The target is a NodT-family outer membrane factor lipoprotein of a Bacteroidota efflux transporter, possibly just one domain: MNWQKAQDRVYVQAVDQANENFRIVKDKYDNGVADTDDLLEADVQQLQSRINLAIGKANTVEKYYDLLLTNGEINQK

The starting binder is a nanobody: QVQLVESGGGLVQAGGSLRLSCAASGFSVSLAALAWYRQAPGKEREWVAAIFSITGSTKYADSVKGRFTISRDNAKNTVYLQMNSLKPEDTAVYYCYVAGRNRYWGQGTQVTVSA

The predicted pose of the binder on its target:
């Protein structure tokens, strides 16, 4: 079994769940049921899930994403 | 260890401007969701402005839209609240806030707007 592919799918599912949670919390916020703190928490959870996915892919691509996002230089410039 | 230190408050006449600063340590403001809240005497703390972590987009309470701007300077690890066209009802202690699993508040800075 390809354990790395299964682990990547778990991280993709977590990103999808965090995105859906944000949509739900945003709808509650727009209707006055959730406050701004709830919306900010959902936003941070989205960010954390994307970071976890990037780390989860990292044994092959983490250096590349880090280089593209933070300084972009090891392979170019 | 996370710390938030607000500054820039003071006394200003109605119609004036102030810029509040929130110097952050222990985390990067570029990877955080941050907000300003305020608490006027005898009132509950209320949200004023926010800057979101992923998009960097901003949102404002209706009472301050068009007058206040939240921004961040990643090089200084600092969040700002530019307050223009100040009104006496803006008088409050202003707090910087970072959202997340562990929520952190600054100690606050007093803003007083005289008629």

The site is helical, mixing nonpolar target residues (Phe22, Leu39, Leu40, Val44, Leu47, Ile51, Ile55) with acidic ones (Asp37, Glu41, Asp43) and several glutamines. Numbering runs sequentially along each chain, without an antibody scheme. All structures and effects on binding come from computation, not experiment. Each trial mutates the baseline, the best nanobody so far.

## Trial 1: CDR2

Is the p.Ala50Gln, p.Ser53Arg variant predicted to bind better than the start, whose position on the target is uncertain?

No, it is predicted to be worse. It too lacks a reliable placement, so contacts cannot explain the difference.

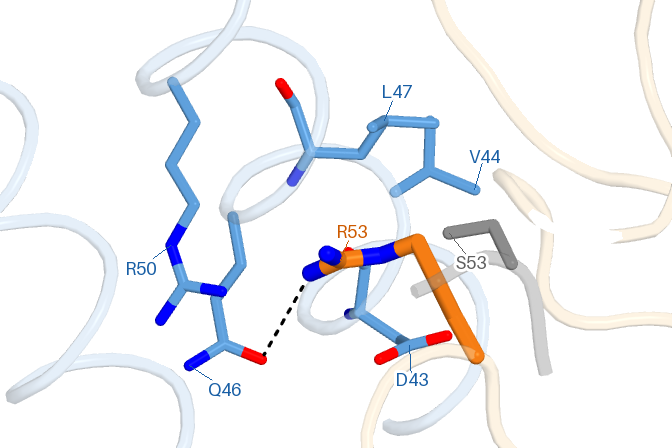
Mutation p.Ser53Arg, old side chain gray and new orange, with target Asp43, Gln46 and Arg50 in blue. Only one of the repeated predictions is pictured each time, with dashes for its possible hydrogen bonds; the text counts only contacts that most of the models share.

## Trial 2: CDR2

How would binding shift with p.Ser53Ala and p.Ile54Tyr, at positions with no established contacts?

It is predicted to strengthen, and both mutations enter the baseline. Both new residues form backbone hydrogen bonds with target Asp43. Tyr54 also lies against target Gln46, Leu47 and Arg50, hydrogen-bonding to the arginine. Its ring may help seat the loop, though either mutation could be responsible.

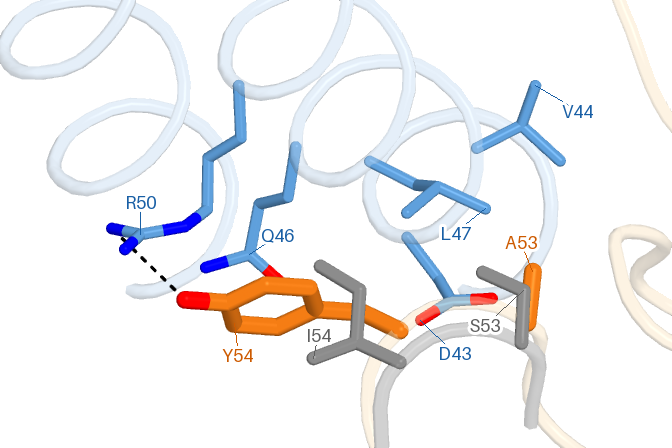
Mutations p.Ile54Tyr and p.Ser53Ala with target Asp43, Gln46, Leu47 and Arg50.

## Trial 3: CDR2

Binder Phe52 rests against target Phe22, Leu39, Leu40 and Asp43, while Tyr54 reaches target Arg50. Can I order p.Phe52Tyr with p.Tyr54Glu without losing binding?

No, predicted binding drops sharply, and the placement becomes uncertain. A hydroxyl may suit the nonpolar patch poorly, and glutamate may repel target Asp43.

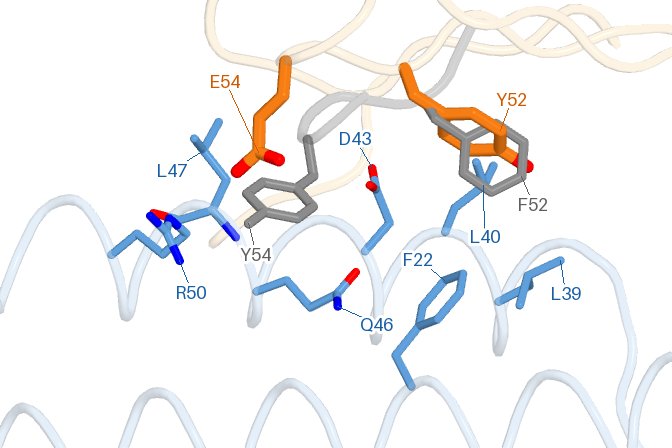
Mutations p.Tyr54Glu and p.Phe52Tyr, overlaid on the baseline pose, with target Phe22, Leu40, Asp43 and Arg50.

## Trial 4: CDR2

Binder Thr55 grazes target Asp43, and Lys59 leans on target Tyr29. Would p.Thr55Ser with p.Lys59Glu tighten or loosen the grip?

Loosen it greatly, in the prediction. No dependable contacts emerge, but reversing a positive charge near an acidic surface is a plausible cause.

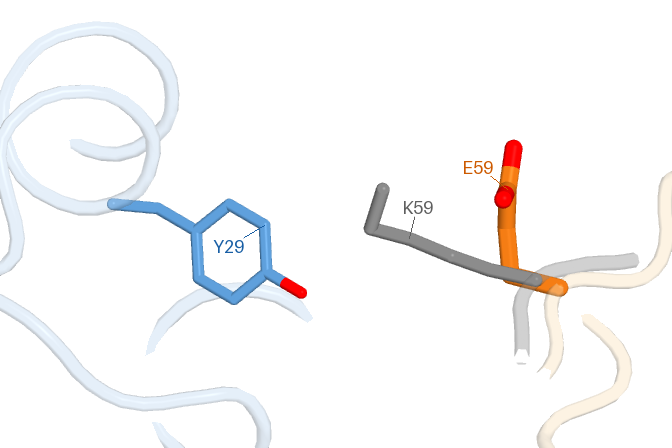
Mutation p.Lys59Glu with target Tyr29.

## Trial 5: CDR2 and CDR3

Binder Phe52 covers the patch around target Leu40, and Arg101 has a backbone hydrogen bond with target Glu41. Is the p.Phe52Tyr, p.Arg101Ser variant predicted to be the better binder?

No, it is predicted to be far worse, with no settled pose. Tyrosine at 52 is again suspect, although losing arginine could also matter.

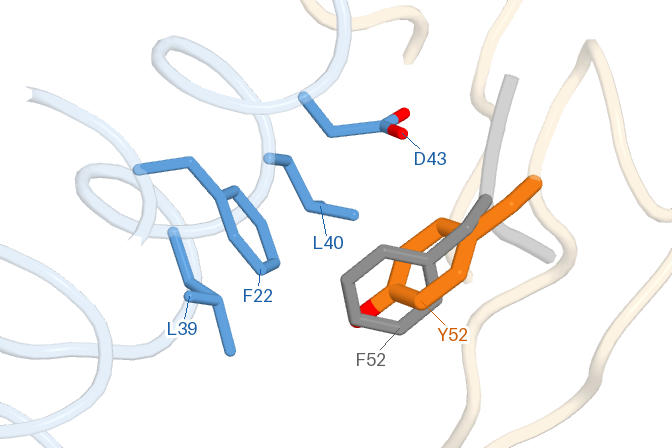
Mutation p.Phe52Tyr, overlaid on the baseline pose, with target Phe22, Leu39, Leu40 and Asp43.

## Trial 6: CDR1 and CDR2

Binder Leu31 touches target Leu47, and Ala50 touches target Leu40. How would binding shift with p.Leu31Glu and p.Ala50Tyr?

It is expected to weaken. The variant cannot be placed reliably; perhaps a charge suits the first leucine poorly, or the rigid ring crowds the second.

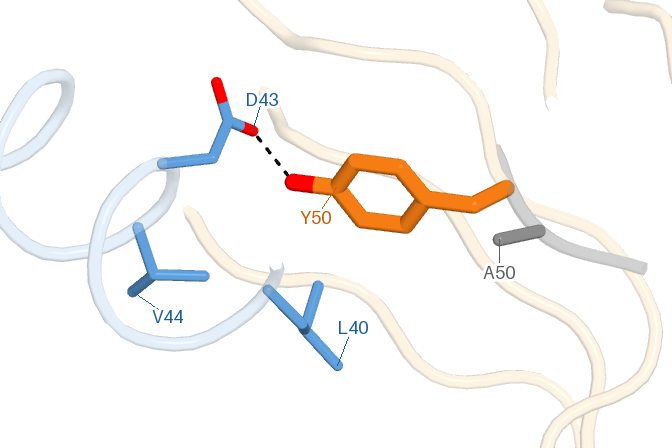
Mutation p.Ala50Tyr with target Leu40, Asp43 and Val44.

## Trial 7: CDR1 and CDR2

Can I safely order p.Leu31Asp with p.Phe52Leu, replacing the side chains that meet target Leu47 and the Leu40 patch?

No, computed binding falls steeply, leaving no trustworthy pose. Both mutations reduce nonpolar surface, which may explain the loss.

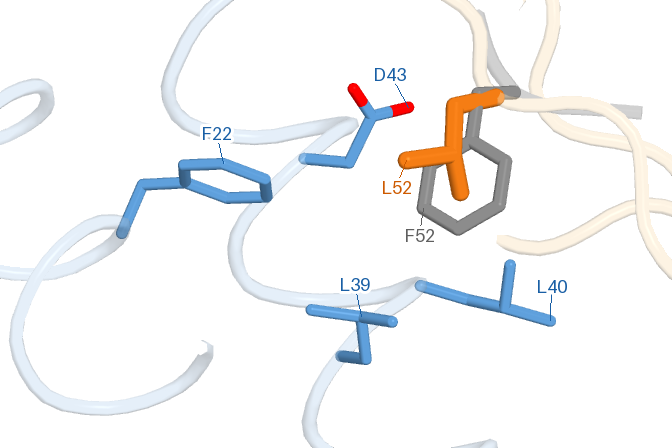
Mutation p.Phe52Leu with target Phe22, Leu39, Leu40 and Asp43.

## Trial 8: CDR1

Binder Ala33 sits against target Leu40, which binder Ala35 only brushes. Would p.Ala33Leu with p.Ala35Val tighten or loosen the grip?

The modelled grip loosens greatly, and the pose is unresolved. Enlarging two neighboring side chains together may overcrowd this spot, but neither is tested alone.

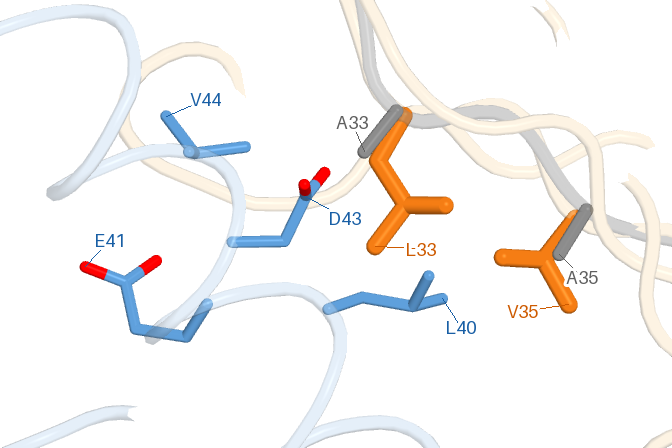
Mutations p.Ala33Leu and p.Ala35Val, overlaid on the baseline pose, with target Leu40 and Val44.

## Trial 9: CDR2 and CDR3

Binder Phe52 spans the target's Leu40 patch, and Tyr97 hydrogen-bonds to target Asp37. Is the p.Phe52Pro, p.Tyr97His variant predicted to bind better?

No, it is predicted to be worse. Proline only skims target Leu40 and Asp43, and histidine hardly reaches target Asp37. Binder Thr55 gains a backbone hydrogen bond with target Asp43, while Arg101 loses its own with target Glu41. The smaller side chains apparently leave the surface poorly covered.

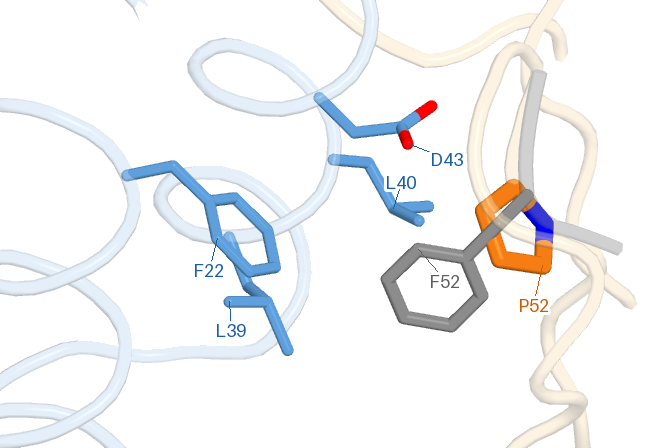
Mutation p.Phe52Pro with target Phe22, Leu39, Leu40 and Asp43.

## Trial 10: CDR2

How would binding shift with p.Phe52Ile and p.Tyr54Glu, replacing the rings that meet target Leu40 and Arg50, respectively?

It is predicted to weaken severely, with no clear placement. Lost aromatic surface, an acid near target Asp43, or both could be responsible.

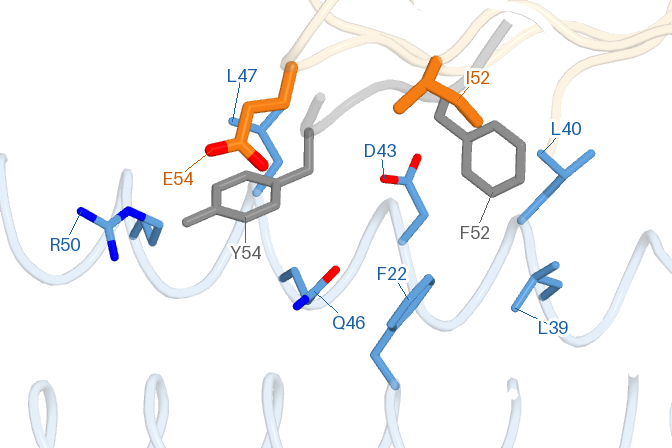
Mutations p.Tyr54Glu and p.Phe52Ile, overlaid on the baseline pose, with target Leu40, Asp43 and Arg50.

## Trial 11: CDR2 and CDR3

Binder Phe52 contacts the target's Leu40 patch, and Gly100 makes a backbone hydrogen bond with target Glu41. Can I order p.Phe52Tyr with p.Gly100Asn and keep binding?

No, a large drop is expected, and the contacts become indeterminate. Besides the recurring hydroxyl, replacing glycine may restrict the shape of CDR3.

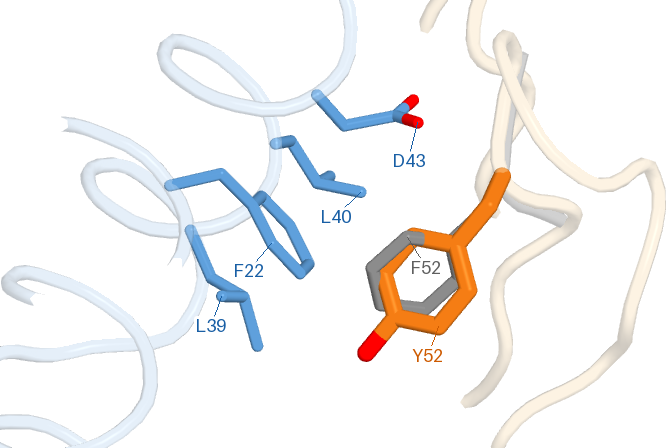
Mutation p.Phe52Tyr with target Phe22, Leu39, Leu40 and Asp43.

## Trial 12: CDR1 and CDR2

Binder Ala33 touches target Leu40, and Thr55 just reaches target Asp43. Would p.Ala33Leu with p.Thr55Asp tighten or loosen the grip?

Tighten it greatly, by prediction, and both join the baseline. Leu33 spans target Leu40, Asp43 and Val44, whereas Asp55 has no consistent partner. The pose shifts: binder Tyr54 trades target Gln46 for Phe22 and Lys26, binder Phe52 leaves target Phe22, and binder Trp47 meets target Leu40 as binder Ala50 recedes.

Leucine's added nonpolar contact may drive the gain, although its effect is not isolated. It also appears in trial 8, so the accompanying mutation evidently matters.

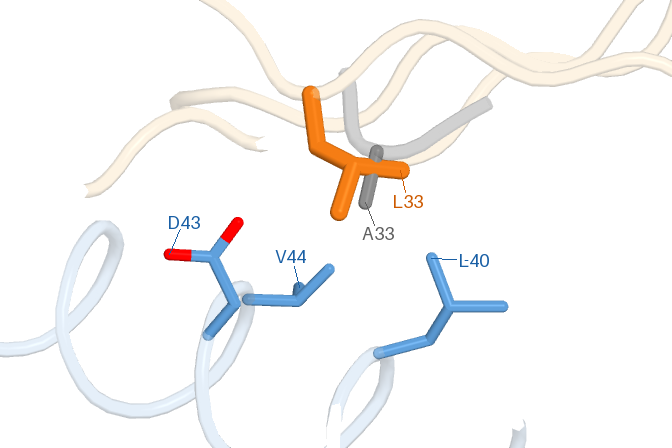
Mutation p.Ala33Leu with target Leu40, Asp43 and Val44.

## Trial 13: CDR1 and CDR3

Binder Leu31 now only grazes target Leu47, and Arg101 lies along target Ile51 and Ile55. Is the p.Leu31Pro, p.Arg101Leu variant predicted to be the better binder?

No, it is predicted to be far worse. Without a credible pose, contacts give no explanation, though proline might distort CDR1.

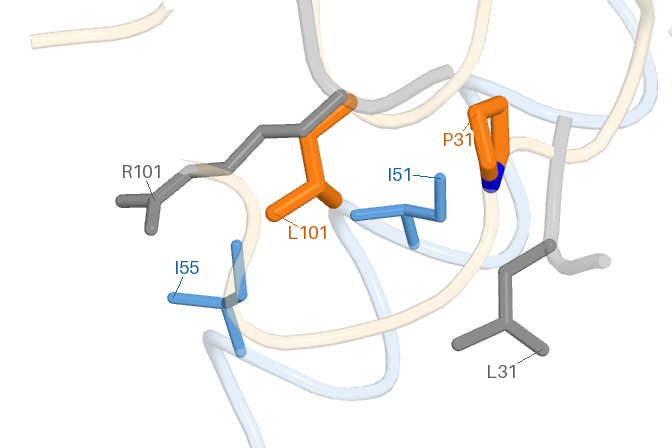
Mutations p.Arg101Leu and p.Leu31Pro, overlaid on the baseline pose, with target Ile51 and Ile55.

## Trial 14: CDR2

Binder Phe52 meets target Leu39, Leu40 and Asp43, and Tyr54 meets target Phe22, Lys26 and Asp43. How would binding shift with p.Phe52Tyr and p.Tyr54Asp?

Computed binding weakens drastically, and the placement is doubtful. As in trial 3, a hydroxyl among leucines and an acid beside target Asp43 may both be costly.

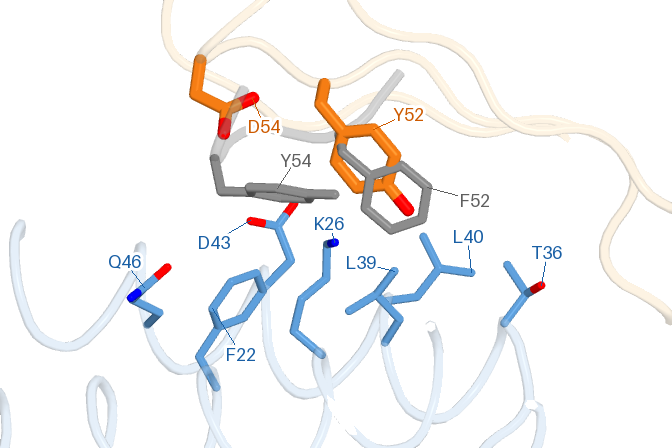
Mutations p.Tyr54Asp and p.Phe52Tyr, overlaid on the baseline pose, with target Phe22, Lys26, Leu40 and Asp43.

## Trial 15: CDR3

Binder Ala99 rests on target Val44, and Asn102 brushes target Gln48. Can I order p.Ala99Leu with p.Asn102Asp without worry?

No, predicted binding falls heavily, with no reliable pose. Leucine may not fit, or the added charge may be unwelcome.

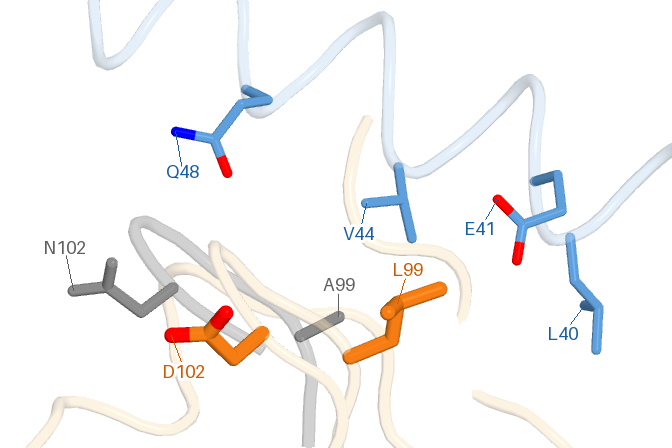
Mutations p.Ala99Leu and p.Asn102Asp with target Glu41, Val44 and Gln48.

## Trial 16: CDR2 and CDR3

Binder Ala50 scarcely reaches target Leu40, and Arg101 lies across target Ile51 and Ile55. Would p.Ala50Ile with p.Arg101Leu tighten or loosen the grip?

The modelled grip tightens, and both mutations are kept. Ile50 nestles against target Leu40, which binder Trp47 leaves. Leu101 retains both isoleucine contacts and adds a backbone hydrogen bond with target Gln48. Binder Lys59 leaves target Leu39 and hydrogen-bonds to target Tyr29. Both new side chains plausibly suit their nonpolar partners, but the credit cannot be divided.

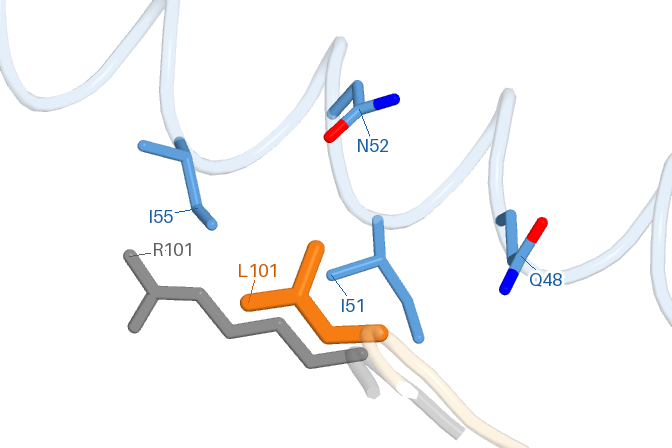
Mutation p.Arg101Leu with target Gln48, Ile51 and Ile55.

## Trial 17: CDR2 and CDR3

Binder Phe52 contacts target Leu39, Leu40 and Asp43, and Leu101 engages target Gln48, Ile51 and Ile55. Is the p.Phe52Leu, p.Leu101Pro variant predicted to bind better?

No, it is predicted to be much worse. Leu52 misses target Leu40, and Pro101 keeps only target Ile51. Binder Tyr54 loses target Lys26, and binder Lys59 its hydrogen bond with target Tyr29. Smaller side chains and proline's constrained backbone may both contribute.

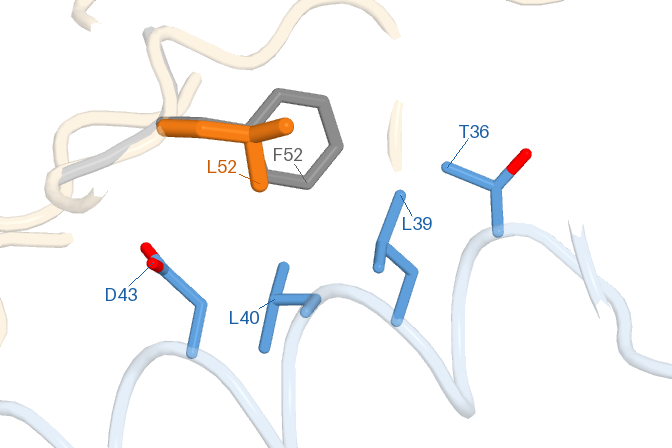
Mutation p.Phe52Leu with target Thr36, Leu39, Leu40 and Asp43.

## What does this target want from a binder?

The best design carries p.Ala33Leu, p.Ala50Ile, p.Ser53Ala, p.Ile54Tyr, p.Thr55Asp and p.Arg101Leu. Its interface is confidently modelled, and it is predicted to bind far better than the start: QVQLVESGGGLVQAGGSLRLSCAASGFSVSLALLAWYRQAPGKEREWVAIIFAYDGSTKYADSVKGRFTISRDNAKNTVYLQMNSLKPEDTAVYYCYVAGLNRYWGQGTQVTVSA

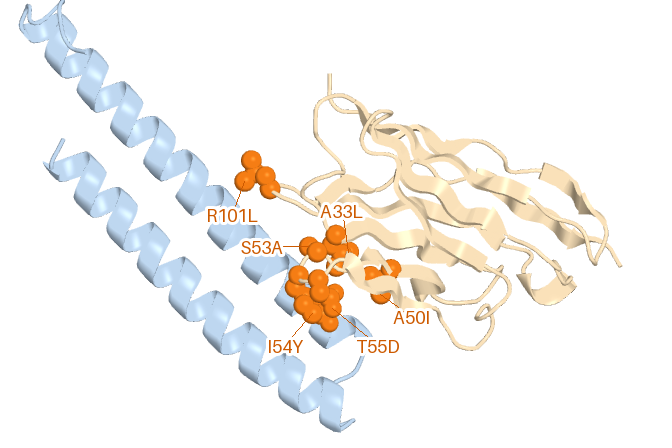
The final complex, target pale blue and binder pale orange, with side chains that differ from the start as orange spheres.

The predictions favor nonpolar cover around target Leu40 and Val44, supplied by binder Leu33, Ile50, Phe52 and a small Ala99, plus an aliphatic Leu101 against target Ile51 and Ile55. They also favor an aromatic residue at binder position 54, facing target Phe22 and Lys26.

Polar contacts complete the modelled interface. Backbone hydrogen bonds link binder Ala53 and Tyr54 to target Asp43, and binder Gly100 and Leu101 to target Gln48. Binder Lys59 hydrogen-bonds to target Tyr29, and binder Arg103 forms a salt bridge with target Glu41.

The predictions disfavor binders that replace Phe52, put acids at 31, 54 or 59, or introduce proline at the loop positions tried. Because mutations always come in pairs here, these warnings are inferences: Leu33 and Leu101 each appear in a losing pair as well as a winning one.